The target is a bacterial protein containing a DUF7718 domain, and the sequence used here may cover just one domain of it. The site spans a helical surface, the neighbouring strands and a loop, mixing aromatic side chains with charged ones.

Target sequence: MRLQYETFVQDKWCAVVRYDNSHGYPHRDVLHPNGEEDKFPLRFADLNTFVLYAEQDMKDRWQWYKDRFLKEIKTP

The binder is a nanobody, numbered sequentially along its chain and not by an antibody scheme. It starts as: QVQLVETGGGLVQAGGSLRLSCAASGNTSGINPMGWYRQAPGKQRELVAAIFDNGVKDYADSVQGRFTISRDNAKNAVYLQMNSLTPEDTAVYFCNAQSIDDERGGKVDNYWGQGTQVTVSS

Co-folded model of the target and the binder:
């Protein structure tokens, strides 16, 4: 599973936050305009629960993630 | 910072029930999820149950159907009702709370209680 939020800035779509389990465990990735990427392991007993959590988090917090990303562009 | 205080552990006979409580205090904004881990001597700490702020609940297979997690948002508290206990449930149970720090990076912080002993006699 991979769920990624992107925002359009400087004429391109940029990844901002990602939920992913392609490495055999759930994790949250935070992407920065400078190309850096922070990975945070998450613990779930059931991968279906991880999917539900990730989807709800994006619905609830996408504006916050966008605002954080844009602030980093404006204040390098 | 978040402080977690557990109560409700003890000694119980197999087939019995216990209810664990955990109250969060301090800077509790952004806590999601809250839950319970357990650790038996010589074993790795394992997730038992977690509850998310949207009401989603996550249970380990070994406790599904026997344990129920619930949350009281007004008290910043989480509860674990443990029914049909067996000696294999004997462990120290730790309350856990996760927080996404909305500073740069969105760091995930973990907070732990001191642990409460649950002992199930055969």
């Amino acid at each position: 599973m991979r769920l990624q939020y992107e925002t359009f800035v400087q004429d391109k779509w940029c990844a901002v936050v990602r939920y992913d389990n392609s490495h055999g465990y759930p994790h949250r990735d935070v992407l920065h305009p400078n190309g850096e990427e922070d990975k945070f392991p998450l613990r779930f007993a059931d991968l279906n629960t991880f999917v539900l959590y990730a989807e709800q988090d994006m619905k609830d917090r996408w504006q916050w993630y966008k605002d954080r990303f844009l602030k980093e562009i404006k204040t390098p | 910072q978040v402080q977690l205080v557990e109560t409700g552990g003890g000694l119980v006979q197999a087939g019995g029930s216990l209810r664990l409580s955990c109250a969060a205090s301090g800077n509790t904004s952004g806590i999601n999820p809250m839950g319970w881990y357990r650790q038996a001597p010589g074993k790795q700490r394992e997730l038992v149950a977690a509850i998310f702020d949207n009401g989603v609940k996550d249970y380990a297979d070994s406790v599904q159907g026997r344990f129920t997690i619930s949350r009281d948002n007004a008290k910043n508290a989480v509860y674990l009702q443990m029914n049909s206990l067996t000696p294999e449930d004997t462990a120290v149970y730790f309350c856990n709370a996760q927080s996404i720090d909305d500073e740069r990076g969105g760091k995930v912080d973990n907070y732990w209680g001191q642990g409460t002993q649950v002992t199930v006699s055969s």

All the structures and outcomes below are computed, and none has been measured.

At the start, the binder's framework residues Tyr37 and Leu47 rest on the target loop around Arg43 and Phe44. CDR2 meets that loop and the adjoining helix, while CDR3 reaches the target's Arg28, Phe40 and Trp64.

The first mutant, D101M+G106N, is a predicted loss. In CDR3, Asp101 has no stable contact, and Gly106 only grazes the target's Arg28, Val30 and Phe40. The mutant cannot be placed reliably on the target, so neither swap can be singled out.

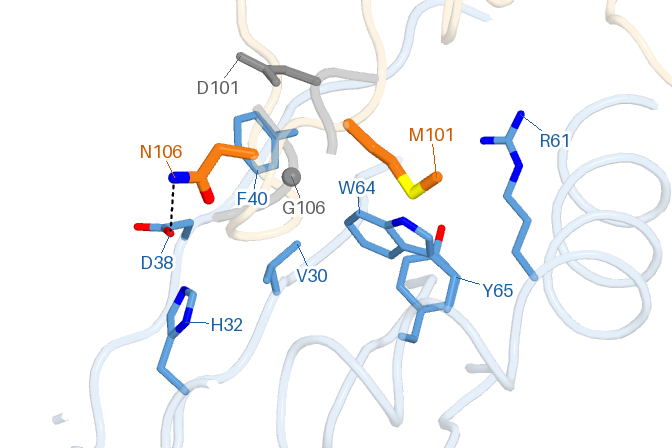
G106N and D101M near target Val30, Phe40 and Trp64, with old side chains gray, new ones orange and target residues blue. In every panel, a dashed line is a polar contact in that particular model; the discussion ignores those that don't recur across predictions.

D58H, in CDR2, also brings a predicted loss. Asp58 lies against the target's Phe44, Ala45 and Thr49 and hydrogen-bonds to the backbone of Ala45 and Asp46. With histidine, the binder has no dependable pose. A small carboxylate is well suited to backbone NH groups, and a bulkier ring probably cannot stand in for it.

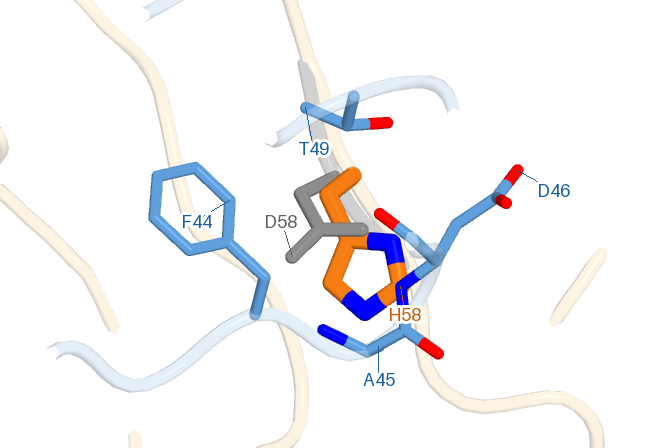
D58H laid onto the earlier pose, beside target Phe44, Ala45, Asp46 and Thr49.

With V56Q+I100E+D102N, the result is a predicted loss. Val56 in CDR2 brushes the target's Thr49, while in CDR3 Ile100 leans on Arg28 and Asp102 on Trp64. The mutant's placement is uncertain, and any of the swaps could be responsible.

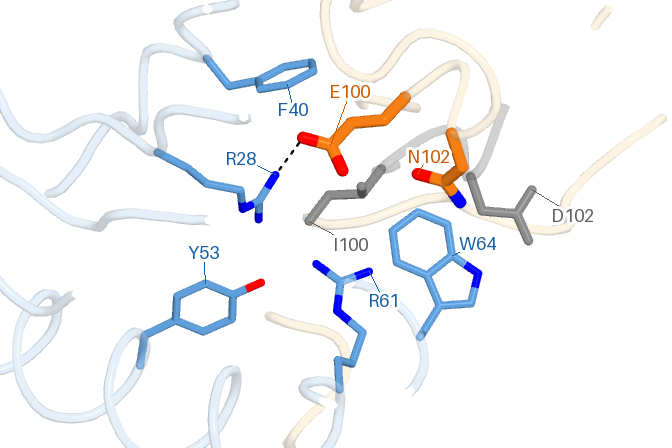
I100E and D102N with target Arg28, Arg61 and Trp64.

D58P+G105A is a predicted loss as well, with no trustworthy pose. Proline cannot make Asp58's hydrogen bonds to the target loop, which fits the histidine result. But alanine also adds a methyl group where Gly105 skims the target's Val30, Asp38 and Phe40, so it may contribute.

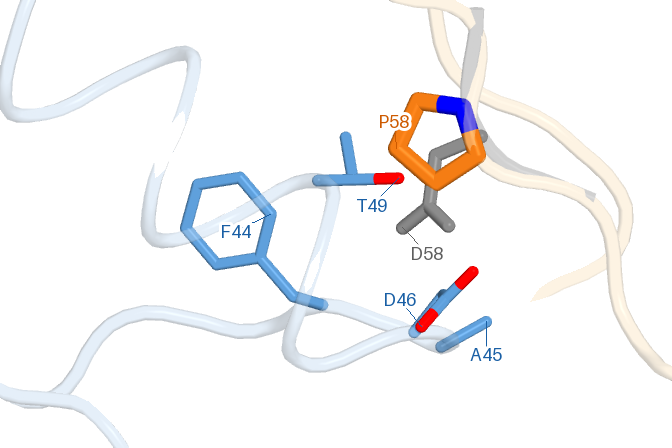
D58P laid onto the earlier pose, with target Phe44, Ala45, Asp46 and Thr49.

G105D+K107Y produces a predicted loss. One swap puts an acid where the glycine approaches the target's Asp38, and the other replaces a lysine lying against Phe40. Charge repulsion is plausible, but the new contacts cannot be read with confidence.

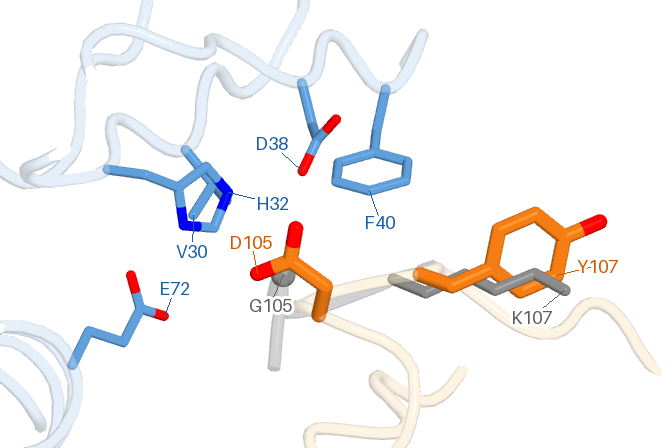
G105D and K107Y laid onto the earlier pose, near target Val30, Asp38 and Phe40.

On its own, D102G is probably a predicted loss. Glycine removes the side chain resting on the target's Trp64 and makes CDR3 more flexible. Either could matter, and the mutant settles into no clear pose.

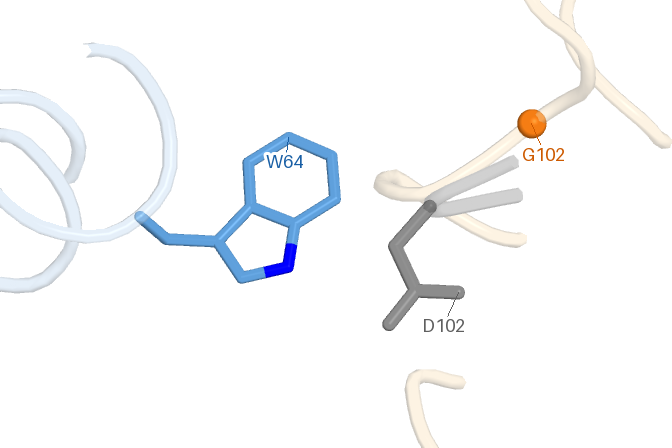
D102G laid onto the earlier pose, beside target Trp64.

For F52M+V108A, the outcome is a predicted loss. The binder's Phe52 sits against the target's Phe44 and Tyr53, and Val108 against Phe40. Both swaps trim hydrophobic surface facing aromatic rings, which may be why no reliable complex emerges.

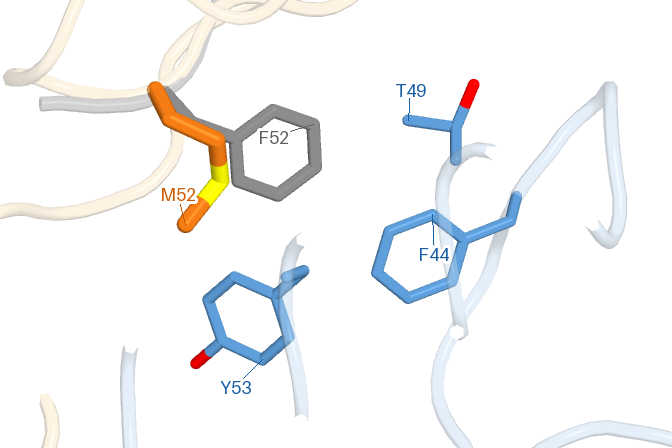
F52M laid onto the earlier pose, among target Phe44, Thr49 and Tyr53.

N32F+G105R gives a predicted gain. In CDR1, Asn32 grazed the target's Tyr53, and Phe32 finds no steady partner. Arg105 only brushes the target's Asp38, and the binder's Tyr37 stops packing on Arg43. A positive charge may suit the acidic strand, but these contacts do little to explain the gain. Both swaps go into the working design.

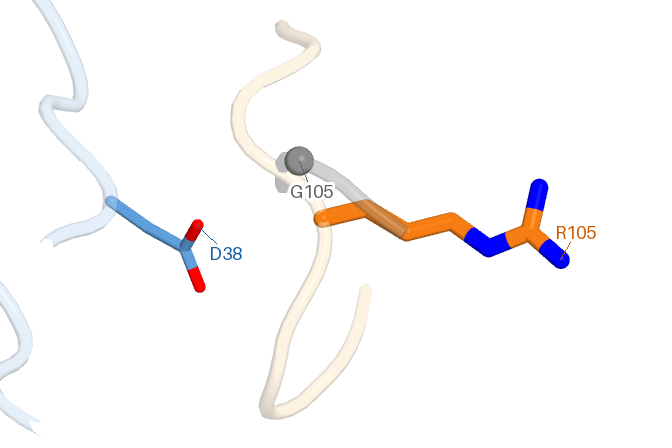
G105R beside target Asp38, with the old binder laid onto the new pose.

On this background, D102F is a predicted loss. Asp102 now only skims the target's Phe40, whereas Phe102 packs against Trp64, and the binder's Arg105 gains a salt bridge to Glu36. Both look favorable, so the contacts leave the loss unexplained.

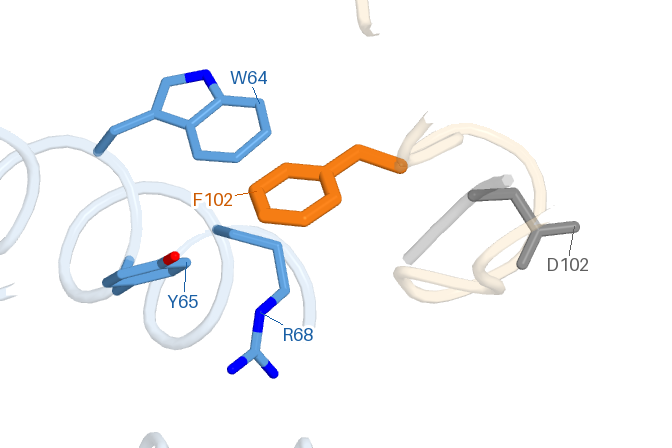
D102F with target Trp64, Tyr65 and Arg68.

N110D, a single CDR3 swap, yields a large predicted gain. Asn110 hardly reached the target's Arg43, but Asp110 forms a salt bridge with it, and the binder's Tyr37 and Asn96 now hydrogen-bond to the same arginine. Aspartate is nearly the same shape as asparagine, so the charge is the likely cause, perhaps holding Arg43 where its other partners can reach it. The swap joins the working design.

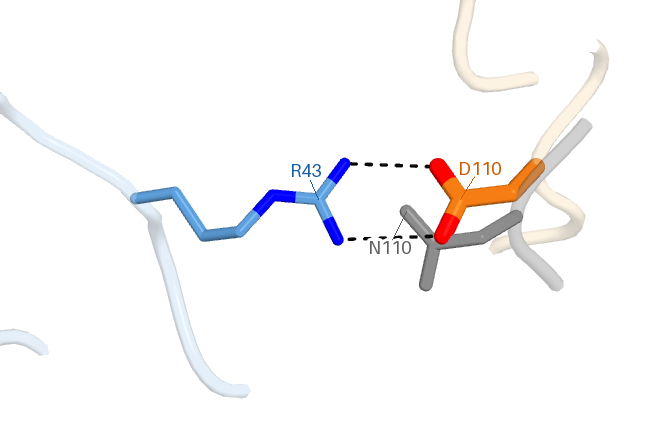
N110D and target Arg43.

K107H comes out as a large predicted loss. Lysine and histidine alike make only glancing contact with the target's Phe40. Elsewhere, the binder's Phe32, Tyr37 and Ile100 gain packing, while its Asp53 loses a hydrogen bond to the target's Tyr53 but also escapes the like-charged Asp57. Nothing here clearly accounts for so big a drop.

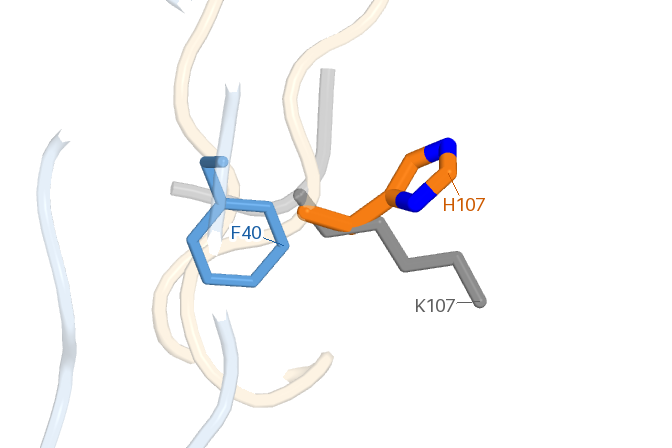
K107H next to target Phe40.

Adding a CDR2 swap, in K57L+K107H, gives a predicted loss against the working design. The binder's position 57 just grazes the target's Thr49 before and after, and His107 stays at the edge of Phe40. Asp53 again loses its hydrogen bond, while Arg105 gains one to the target's His32. The histidine is a suspect, given its result alone.

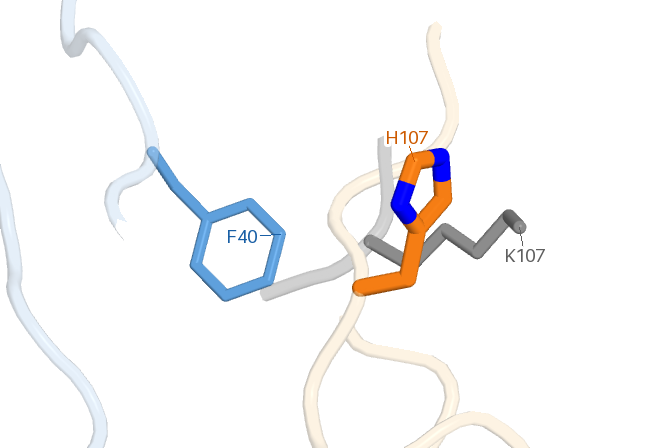
K107H, from the K57L+K107H mutant, beside target Phe40.

D102F+V108I registers a predicted loss. In the working design, Asp102 lightly touches the target's Trp64 and Arg68, and Val108 has no lasting contact. Phe102 now packs on Trp64 and Ile108 on Phe40, while Asp53's hydrogen bond goes. Extra hydrophobic contact is evidently not enough here.

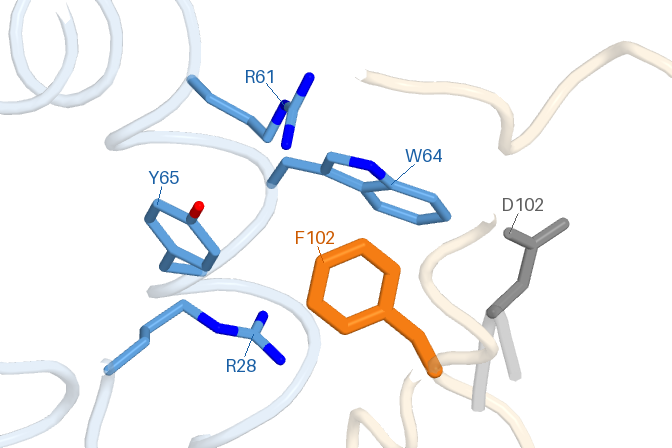
D102F, from the D102F+V108I mutant, with target Arg28, Arg61, Trp64 and Tyr65.

D102E+R105G+K107Y leaves the prediction essentially unchanged. In the working design, Arg105 lies against the target's Trp64, Tyr65 and like-charged Arg61. Glycine gives up that packing and the repulsion, and its backbone hydrogen-bonds to Arg28. Glu102 reaches further than the aspartate, pairing with Arg61 and resting on Trp64, while Tyr107 contacts Leu42 instead of skimming Phe40. The trades may simply cancel, and the swaps are not kept.

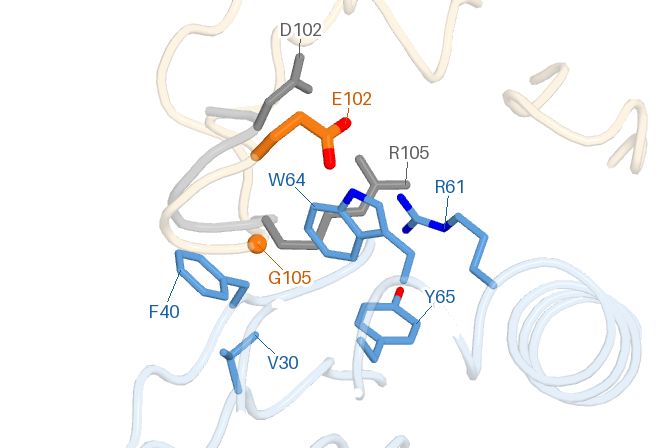
R105G and D102E with target Phe40, Arg61, Trp64 and Tyr65.

K57L+D102F amounts to a predicted loss. Leu57, like the lysine, scarcely reaches the target's Thr49. Phe102 once more settles on Trp64, Arg105 engages His32, and the binder's Asp53 loses its hydrogen bond. Again, a ring against Trp64 does not deliver an overall improvement.

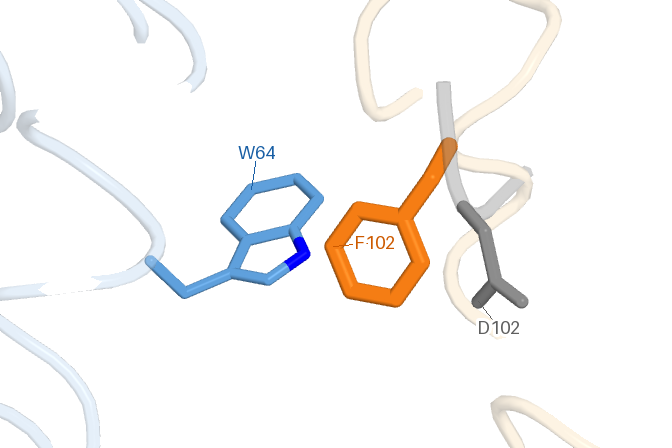
D102F, from the K57L+D102F mutant, beside target Trp64.

I100E+D102F+V108I scores a predicted gain. Ile100 had no steady contact, whereas Glu100 forms salt bridges with the target's Arg28 and Arg61. Phe102 now packs against Trp64, Tyr65 and Arg68, and its backbone hydrogen-bonds to Arg68. Ile108 rests on Phe40, and Arg105 pairs with Glu36. Asp53's hydrogen bond disappears here too, so it seems dispensable.

Since D102F+V108I alone was a predicted loss, I100E makes the difference in this setting, perhaps by anchoring CDR3 so that the phenylalanine seats more fully. Context matters, because I100E was also part of an early mutant that fared worse. All three swaps enter the working design.

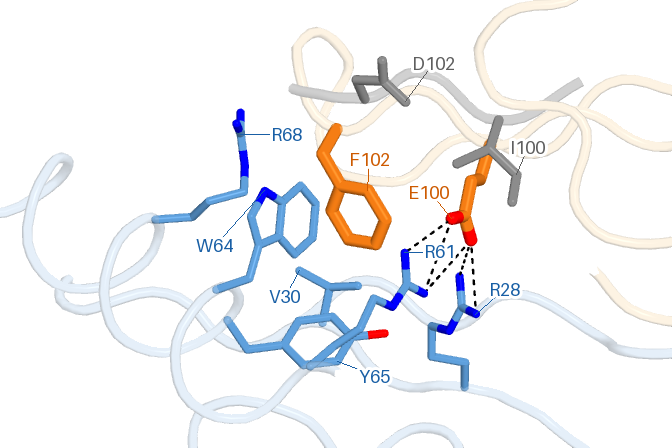
D102F and I100E with target Arg28, Arg61, Trp64, Tyr65 and Arg68.

F52P causes a large predicted loss. It removes the CDR2 ring that lies against the target's Phe44 and Tyr53, and no convincing pose remains. Proline may also distort the backbone, but together with the earlier methionine mutant, the result suggests that this spot needs an aromatic side chain.

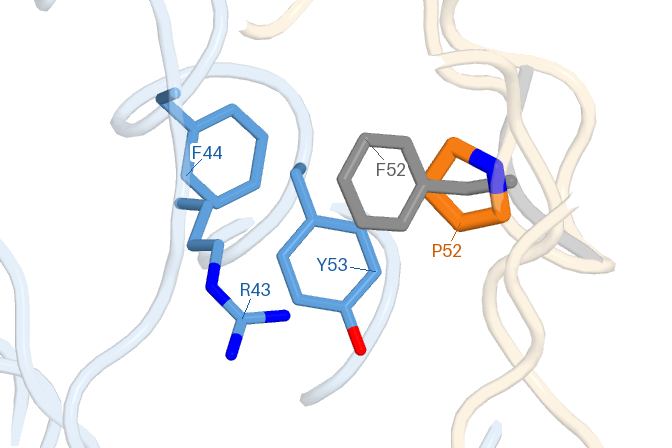
F52P with target Arg43, Phe44 and Tyr53.

The best design overall carries N32F+I100E+D102F+G105R+V108I+N110D. It is a large predicted gain over the start, with a confidently modelled interface.

Final sequence: QVQLVETGGGLVQAGGSLRLSCAASGNTSGIFPMGWYRQAPGKQRELVAAIFDNGVKDYADSVQGRFTISRDNAKNAVYLQMNSLTPEDTAVYFCNAQSEDFERRGKIDDYWGQGTQVTVSS

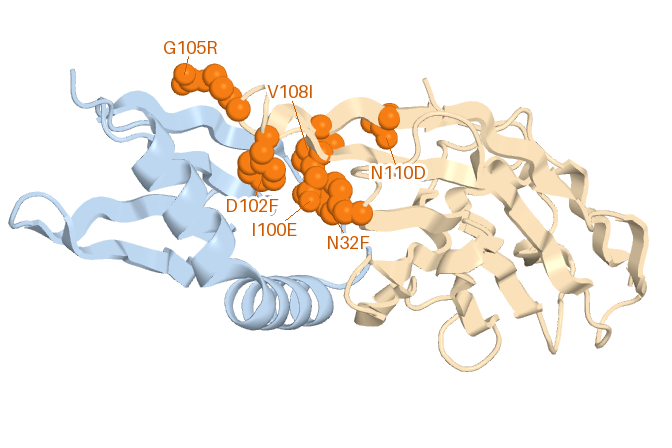
The whole final complex, with the target pale blue, the binder pale orange and the side chains that differ from the start as orange spheres.

For this target, the predictions favor acids facing its arginines. The clearest case is the binder's Asp110 at Arg43, supported by Tyr37 and Asn96. Glu100 bridges Arg28 and Arg61, and Glu103 pairs with Arg68. The target's acidic strand takes the opposite charge, with Arg105 meeting Glu36 and Asp38 in the final model, although that swap was never tested alone.

In CDR2, they favor an aromatic ring at position 52 against the target's Phe44 and Tyr53, and a small acid at 58 to hold the loop backbone. The binder's Leu47, Phe32 and Ile108 add hydrophobic contact at the target's Phe44, Leu42 and Phe40, respectively. Phe102 fits the surface around Trp64, but appears in a predicted gain only alongside Glu100.

The predictions argue against proline at 52, replacing Asp58, histidine at 107 and probably glycine at 102. They also warn against adding hydrophobic bulk to CDR3 without pairing the charges around it, since more contact did not reliably mean a better design.